# Reshaping a minibinder against a Marinomonas STAS/SEC14 domain

The target is a STAS/SEC14 domain-containing protein from an unclassified Marinomonas, and the sequence used here may represent just one domain of it.

Target sequence: MAFSLAREENNIIKVVFNDAVDFQQRVAAVDQVCQLVQEGEVVKLLVDLSHFENLMTLEEQEKFGIYLASQDELENAKVASVTAHACSENVIVEAVAFTNGYQVVNFHSLKDAQAWLLGEFN

The binder is a 75-residue miniprotein that meets it with two helices.

Starting binder sequence: QLSREEKIRIIRKIASDINKAIRELMEKVKEVKKKFSFTGDDDDEFDIEEIQKMIDYLMEFLEELLEQPSELLIQ

Here is the predicted structure of the unmutated complex.
């Protein structure tokens, strides 16, 4: 798989994409996150895209953005993404998901993202 | 004065309009690429390049636009 997923000791669900990632792999990651979500949980999700290579076409990115925004398990999630510099490889996904009610806060450091999710960011 | 929620709502409306424009341009590129595959016409190739430039511009604008909600949510 092009990603790893784990619930960390601090209760953050962390997804790391390490290589070239296609549409099916992005959907699989979302599905696996949703399976980890417990009833009544305020989800804290960290998505590490710092080493991400996007294989999705623009059409696939649009479809994925809509799919992402439609997940009931993530409706009230606190979501942080980590990118190396610019999020241009993920911007269509973010924009489409955003217009459908999904929100993510983007960071350029894993440390800052984790701090924000834990309410320790200043 | 606009509340944080109202600002996010406005940004969401602008992003929605831009997403729609990008989708329409992407459909246009598909149409012209299909035509180009049959004709080989240099005018079709130029049209593809021009439409792609418009898409790139809108994607850059989206990237800048989406920085605003991130800043609002951190506060």
């Amino acid at each position: 798989m092009a990603f790893s997923l784990a619930r960390e000791e601090n209760n953050i669900i962390k997804v790391v994409f390490n290589d070239a990632v296609d549409f099916q792999q992005r959907v699989a990651a979302v599905d696996q996150v949703c399976q980890l979500v417990q009833e009544g949980e305020v989800v804290k999700l960290l998505v590490d895209l710092s080493h991400f290579e996007n294989l999705m076409t623009l059409e696939e990115q649009e479809k994925f953005g809509i799919y992402l925004a439609s997940q009931d398990e993530l409706e009230n999630a606190k979501v942080a993404s980590v990118t190396a510099h610019a999020c241009s490889e993920n911007v269509i996904v973010e924009a489409v998901a955003f217009t459908n009610g999904y929100q993510v806060v983007n960071f350029h450091s894993l440390k800052d993202a984790q701090a924000w999710l834990l309410g320790e960011f200043n | 004065q606009l509340s944080r929620e109202e600002k996010i709502r406005i940004i969401r409306k602008i992003a929605s309009d831009i997403n729609k424009a990008i989708r329409e341009l992407m459909e246009k590129v598909k149409e012209v690429k299909k035509k180009f595959s049959f004709t080989g016409d240099d005018d079709d190739e130029f049209d593809i390049e021009e439409i792609q430039k418009m898409i790139d511009y809108l994607m850059e604008f989206l990237e800048e636009l989406l920085e605003q909600p991130s800043e609002l949510l951190i506060q």

The site spans a helical stretch of the target bearing Ile92, Ala95, Phe98 and Thr99, a strand around Val105, and a helix carrying Glu59 and Glu62. All structures and effects described here are model predictions, untested by experiment. Each variant is compared with the template, the best design up to that point.

## S16R and I51L

With S16R and I51L, the model finds the binder about as likely to bind as before. Binder Ser16 rests against target Thr99, and arginine keeps that contact while adding a hydrogen bond to its backbone. Position 51 has no lasting contact with the target either way. The extra bond brings no evident gain, and the template stays.

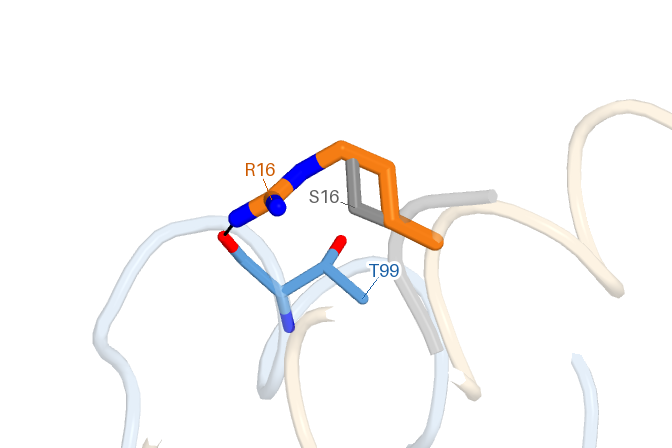
S16R beside target Thr99, with the old side chain in gray, the new one in orange and the target in blue. The close-ups each come from a single predicted structure, whose polar contacts are dashed; only those that persist from model to model count as bonds in the text.

## K30L and L73R

Pairing K30L with L73R makes binding less likely, by the model. Binder Lys30 forms a salt bridge with target Glu59, which leucine cannot do, while Leu73 lies against target Gln103 and Val105. The variant has no reliable placement, and either replacement could be responsible.

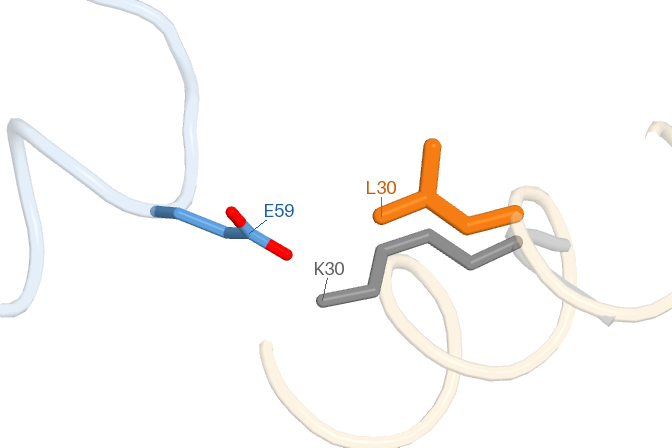
K30L near target Glu59, with the variant laid onto the template's pose.

## M59F and E63L

The model rates M59F with E63L far less likely to bind. In the second helix, binder Met59 touches target Ile92, and Glu63 touches target Ser88. A rigid ring may crowd the first spot, or leucine may suit the polar serine poorly, but no dependable complex emerges to tell us.

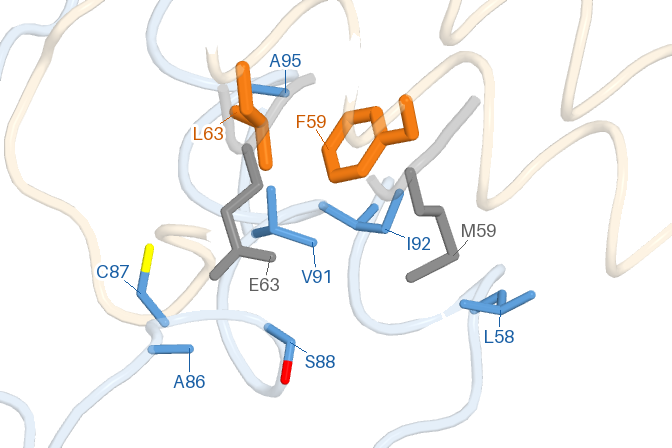
M59F and E63L overlaid on the template's pose, near target Ser88, Val91 and Ile92.

## I8R and L58Y

Predicted binding becomes less likely with I8R and L58Y. Binder Ile8 is part of a cluster around target Phe98, whereas binder Leu58 makes no steady contact. Arginine puts a charge in that cluster and tyrosine adds bulk to the second helix. Either might explain why the docking becomes uncertain.

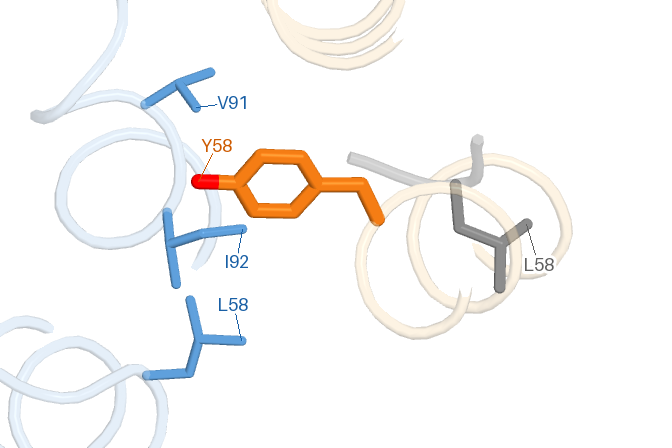
The binder's L58Y with target Leu58, Val91 and Ile92.

## I11V

On its own, I11V leaves the binder less likely to bind, by the model. Binder Ile11 also leans on target Phe98. Valine is just one carbon smaller, yet the model can no longer place the binder with confidence, suggesting that the extra reach matters.

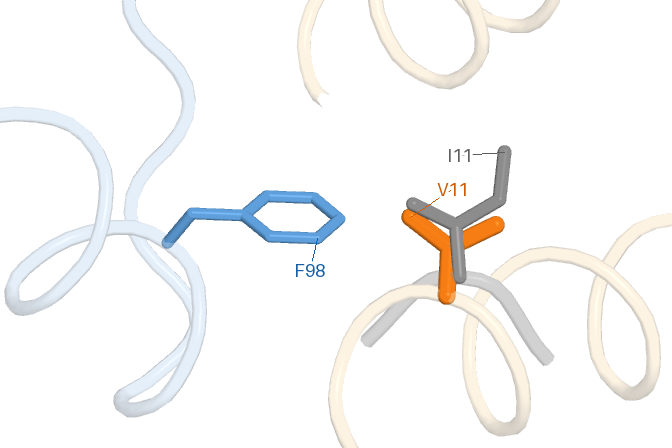
I11V next to target Phe98.

## A15F

A15F is far less likely to bind in the model's view. Binder Ala15 sets its methyl group against target Phe98. With phenylalanine there is no convincing fit, probably because the space is too tight for a second ring.

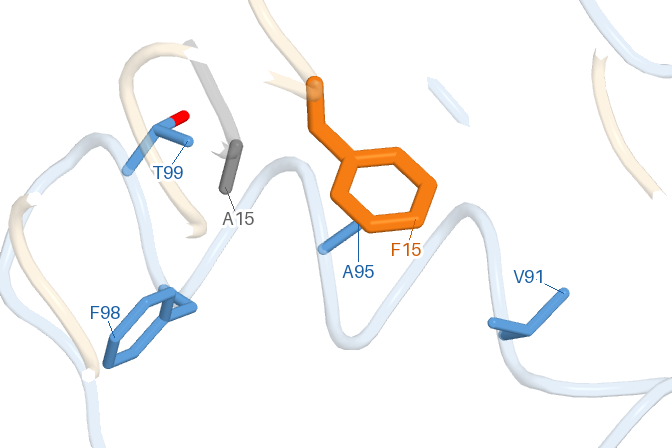
A15F laid onto the template's pose, among target Val91, Ala95, Phe98 and Thr99.

## R23I and S70T

Together, R23I and S70T lower the predicted likelihood of binding. Isoleucine cannot keep binder Arg23's salt bridge to target Glu62, and threonine adds a branch where Ser70 meets target Val105. The complex becomes uncertain and the two effects cannot be separated. The starting design remains the template.

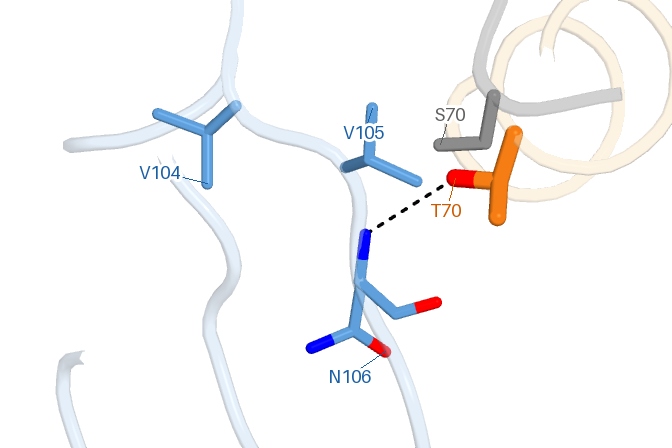
S70T beside target Val104, Val105 and Asn106.

## I74K

I74K makes the binder far more likely to bind, by the model. Binder Ile74 touches target Val105 and Phe121. Lysine keeps both, reaches target Phe107 and forms a hydrogen bond to the backbone of Asn106. Its long carbon chain can lie along nonpolar groups while its amino tip finds a polar partner, which plausibly suits this strand. This variant becomes the template.

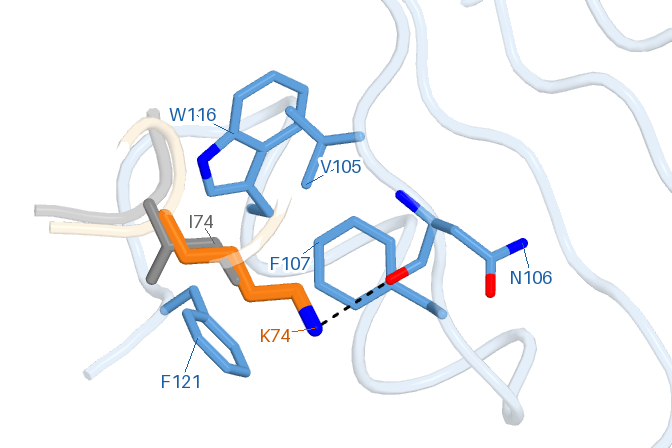
I74K with target Val105, Asn106, Phe107, Trp116 and Phe121.

## A15Y and L66Y

With A15Y and L66Y, the modelled chance of binding falls steeply. Binder Ala15 faces target Phe98, and Leu66 covers target Glu94, Ala95 and Phe98. No trustworthy arrangement is found for the two tyrosines. Crowding would fit the A15F result, though the share due to L66Y is unknown.

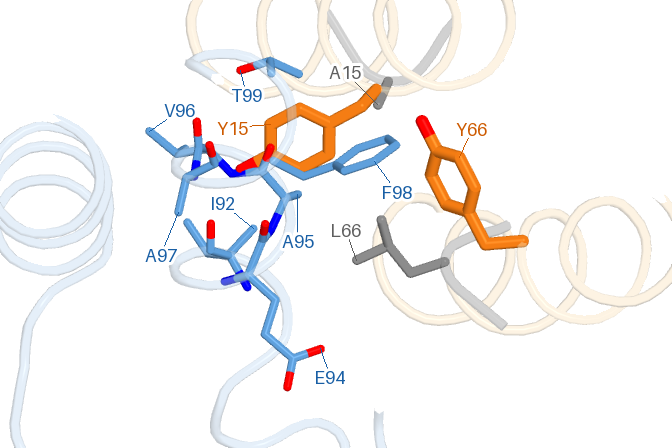
A15Y and L66Y superimposed on the template's pose, around target Glu94, Ala95, Phe98 and Thr99.

## L25V

The model judges L25V far less likely to bind. Binder Leu25, in the first helix, has no stable contact with the target, so interface contacts do not explain the loss of a clear docking. Valine is smaller and less suited to helices, and may unsettle the binder's own fold.

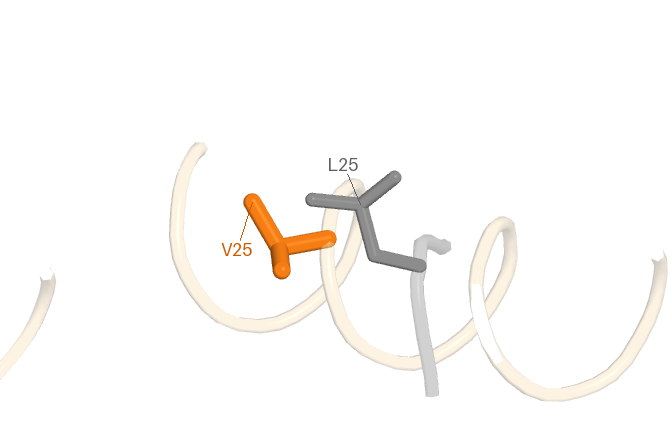
L25V, with no target residue close enough to be drawn.

## M59I

M59I alone is far less likely to bind, by the model. In this template, binder Met59 nestles against target Leu58, Val91 and Ile92. Isoleucine is shorter and branches near the backbone, so it may fit poorly with the binder as it stands. The prediction offers no firm placement to check this against.

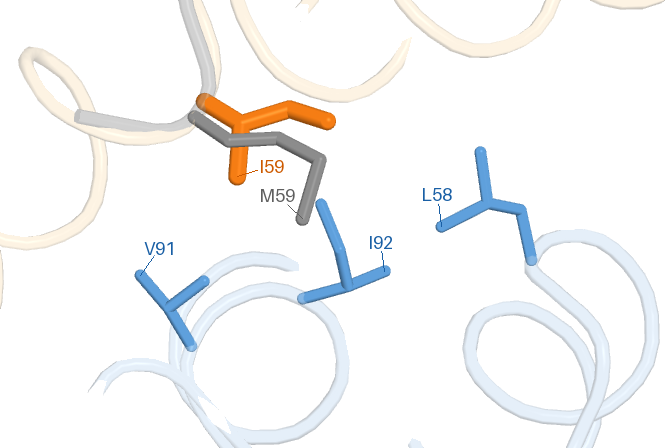
M59I laid onto the template's pose, facing target Leu58, Val91 and Ile92.

## K74F

Making the replacement K74F sharply reduces the predicted likelihood of binding, and the docking turns unreliable. Phenylalanine might seem a natural neighbor for target Val105, Phe107 and Phe121, but it cannot supply binder Lys74's hydrogen bond to the target's Asn106 backbone. Both it and isoleucine fare worse than lysine, suggesting that flexibility and a polar tip matter here.

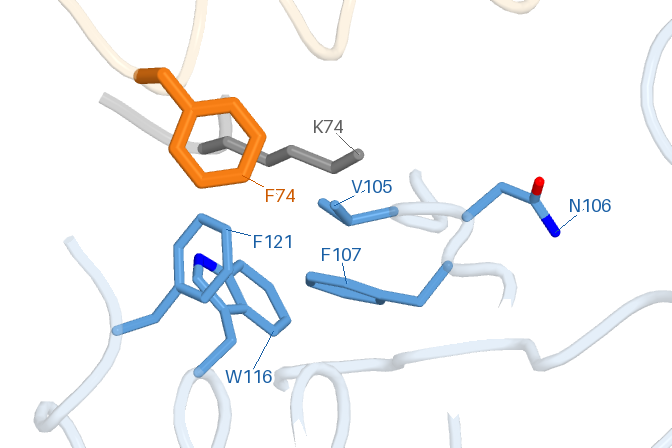
K74F overlaid on the template's pose, near target Val105, Asn106, Phe107 and Phe121.

## R12A

By the model, R12A is far less likely to bind. Binder Arg12 lies across target Phe98 and Thr99 and donates a hydrogen bond to the Phe98 backbone. Alanine has neither the length nor the donor group, which probably explains why no secure complex is predicted.

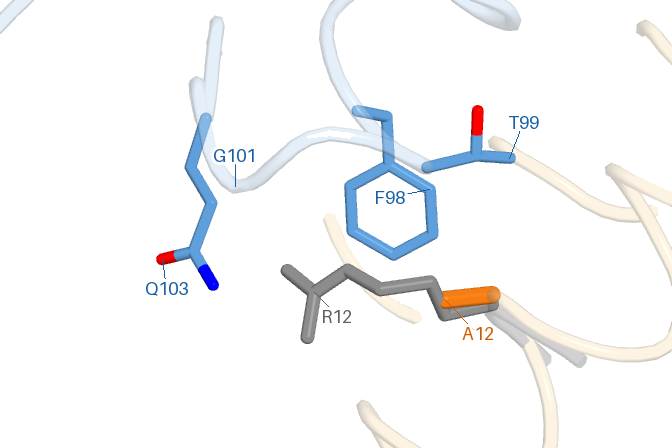
R12A with target Phe98, Thr99, Gly101 and Gln103.

## M59I and P69A

Combining M59I with P69A makes binding more likely, by the model. Binder Ile59 holds on to target Val91 and Ile92 but loses methionine's contact with target Leu58. Ala69 touches target Phe98 as proline did, and binder Glu63 and Leu66 now reach target Val91.

Since M59I alone does so poorly on the same template, P69A makes the difference when isoleucine is present. Removing a proline may let the second helix settle more closely, although P69A is not tried by itself. Both replacements enter the template.

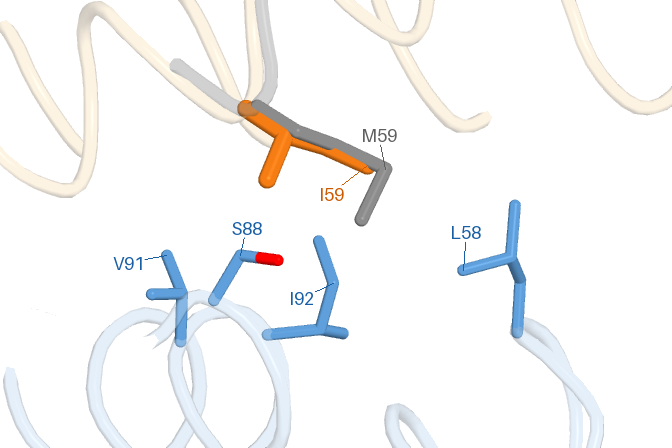
M59I near target Leu58, Ser88, Val91 and Ile92.

## R12F and L66Y

A binder carrying R12F and L66Y is predicted to be far less likely to bind, and its position on the target is unresolved. Phenylalanine cannot make binder Arg12's hydrogen bond to the target's Phe98 backbone. Tyrosine adds bulk where binder Leu66 fits against target Val91, Glu94, Ala95 and Phe98. Either could account for the drop.

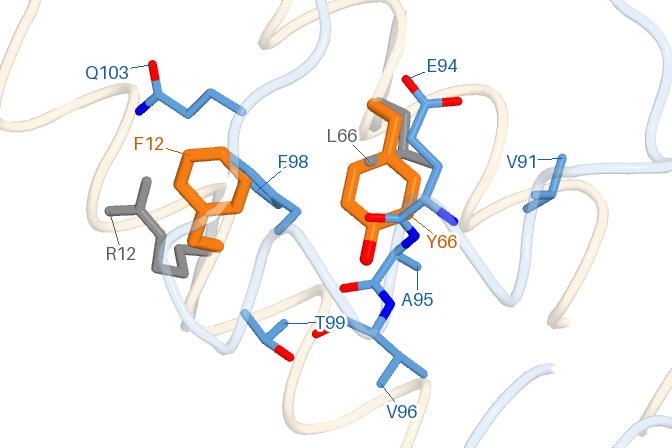
R12F and L66Y laid onto the template's pose, around target Val91, Glu94, Ala95, Phe98 and Thr99.

## L73K

L73K raises the modelled likelihood of binding. Lysine keeps binder Leu73's contacts with target Gln103 and Val105, and the gains appear nearby. The backbone of binder Ala69 now hydrogen-bonds to target Gln103, while Ser70 bonds to the target's Val104 backbone and to Asn106.

Lysine may let this end of the helix sit better along the strand. The earlier L73R came with K30L, so it cannot show whether arginine would also serve. L73K is carried forward.

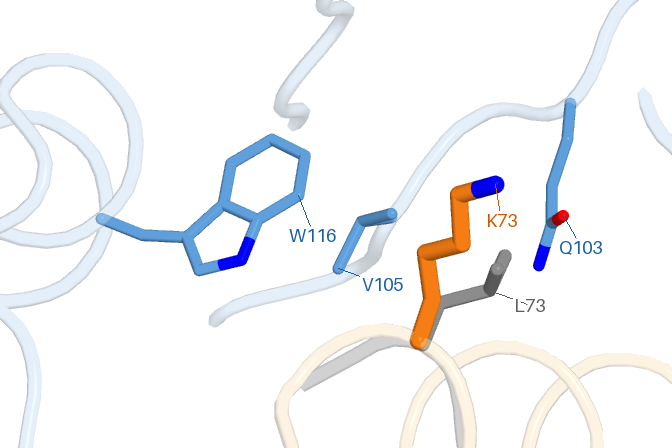
L73K with target Gln103, Val105 and Trp116.

## L66K

With L66K, the binder is far less likely to bind, by the model. Binder Leu66 sits against target Val91, Glu94, Ala95 and Phe98. Lysine keeps no steady contact, and the binder docks differently. Despite the nearby glutamate, this mostly nonpolar patch seems a costly place to bury a charge.

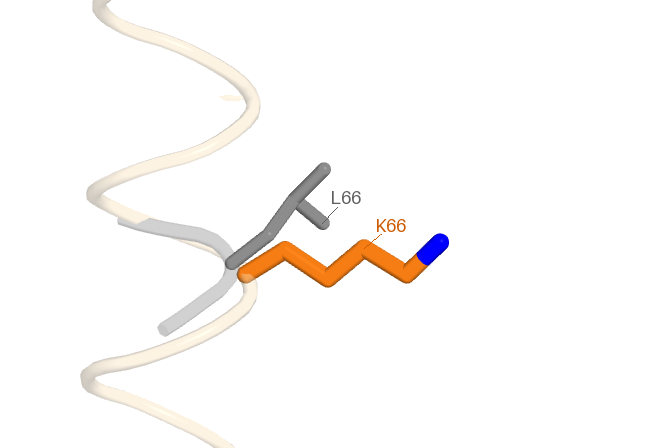
L66K with the old binder laid onto the new pose and no target residue close enough to be drawn.

## E63A

E63A leaves the predicted likelihood of binding essentially unchanged. Binder Glu63 touches target Ser88 and Val91, while alanine retains only Val91. The acidic group appears to contribute little, and the template keeps its glutamate.

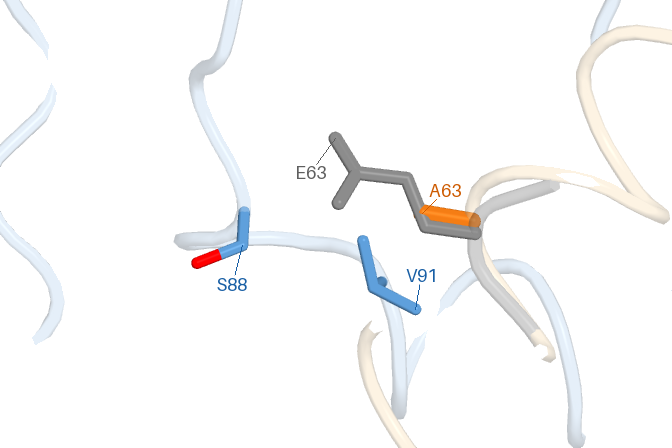
E63A beside target Ser88 and Val91.

## What this target wants from a binder

The best design carries M59I, P69A, L73K and I74K. By the model, it is far more likely to bind than the starting design, and its interface is predicted with confidence.

Final binder sequence: QLSREEKIRIIRKIASDINKAIRELMEKVKEVKKKFSFTGDDDDEFDIEEIQKMIDYLIEFLEELLEQASELKKQ

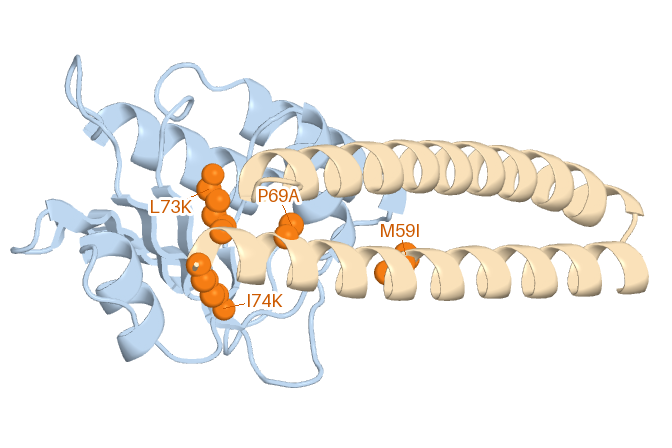
The final complex, with the target in pale blue, the binder in pale orange and the side chains that differ from the start as orange spheres.

The predictions favor a close, mostly nonpolar fit around target Phe98 and Ala95, built from binder Ile8, Ile11, a small Ala15, Leu62 and Leu66. Binder Arg12 and Asn19 add hydrogen bonds to the backbone of that target helix. Over target Val91 and Ile92, binder position 59 holds a nonpolar side chain, with isoleucine favored only alongside Ala69.

Along the target's strand, the model prefers long, flexible lysines at binder positions 73 and 74, with Ser70 supplying hydrogen bonds. Binder Arg23 and Lys30 pair with target Glu62 and Glu59 and look worth keeping, although neither is changed in isolation. Binder positions 16, 51 and 63 tolerate the replacements tried.

The predictions argue against an aromatic ring at binder position 15 or 74, lysine at 66, and shortening Ile11 or Arg12. They also favor keeping binder Leu25, even though it makes no steady contact with the target.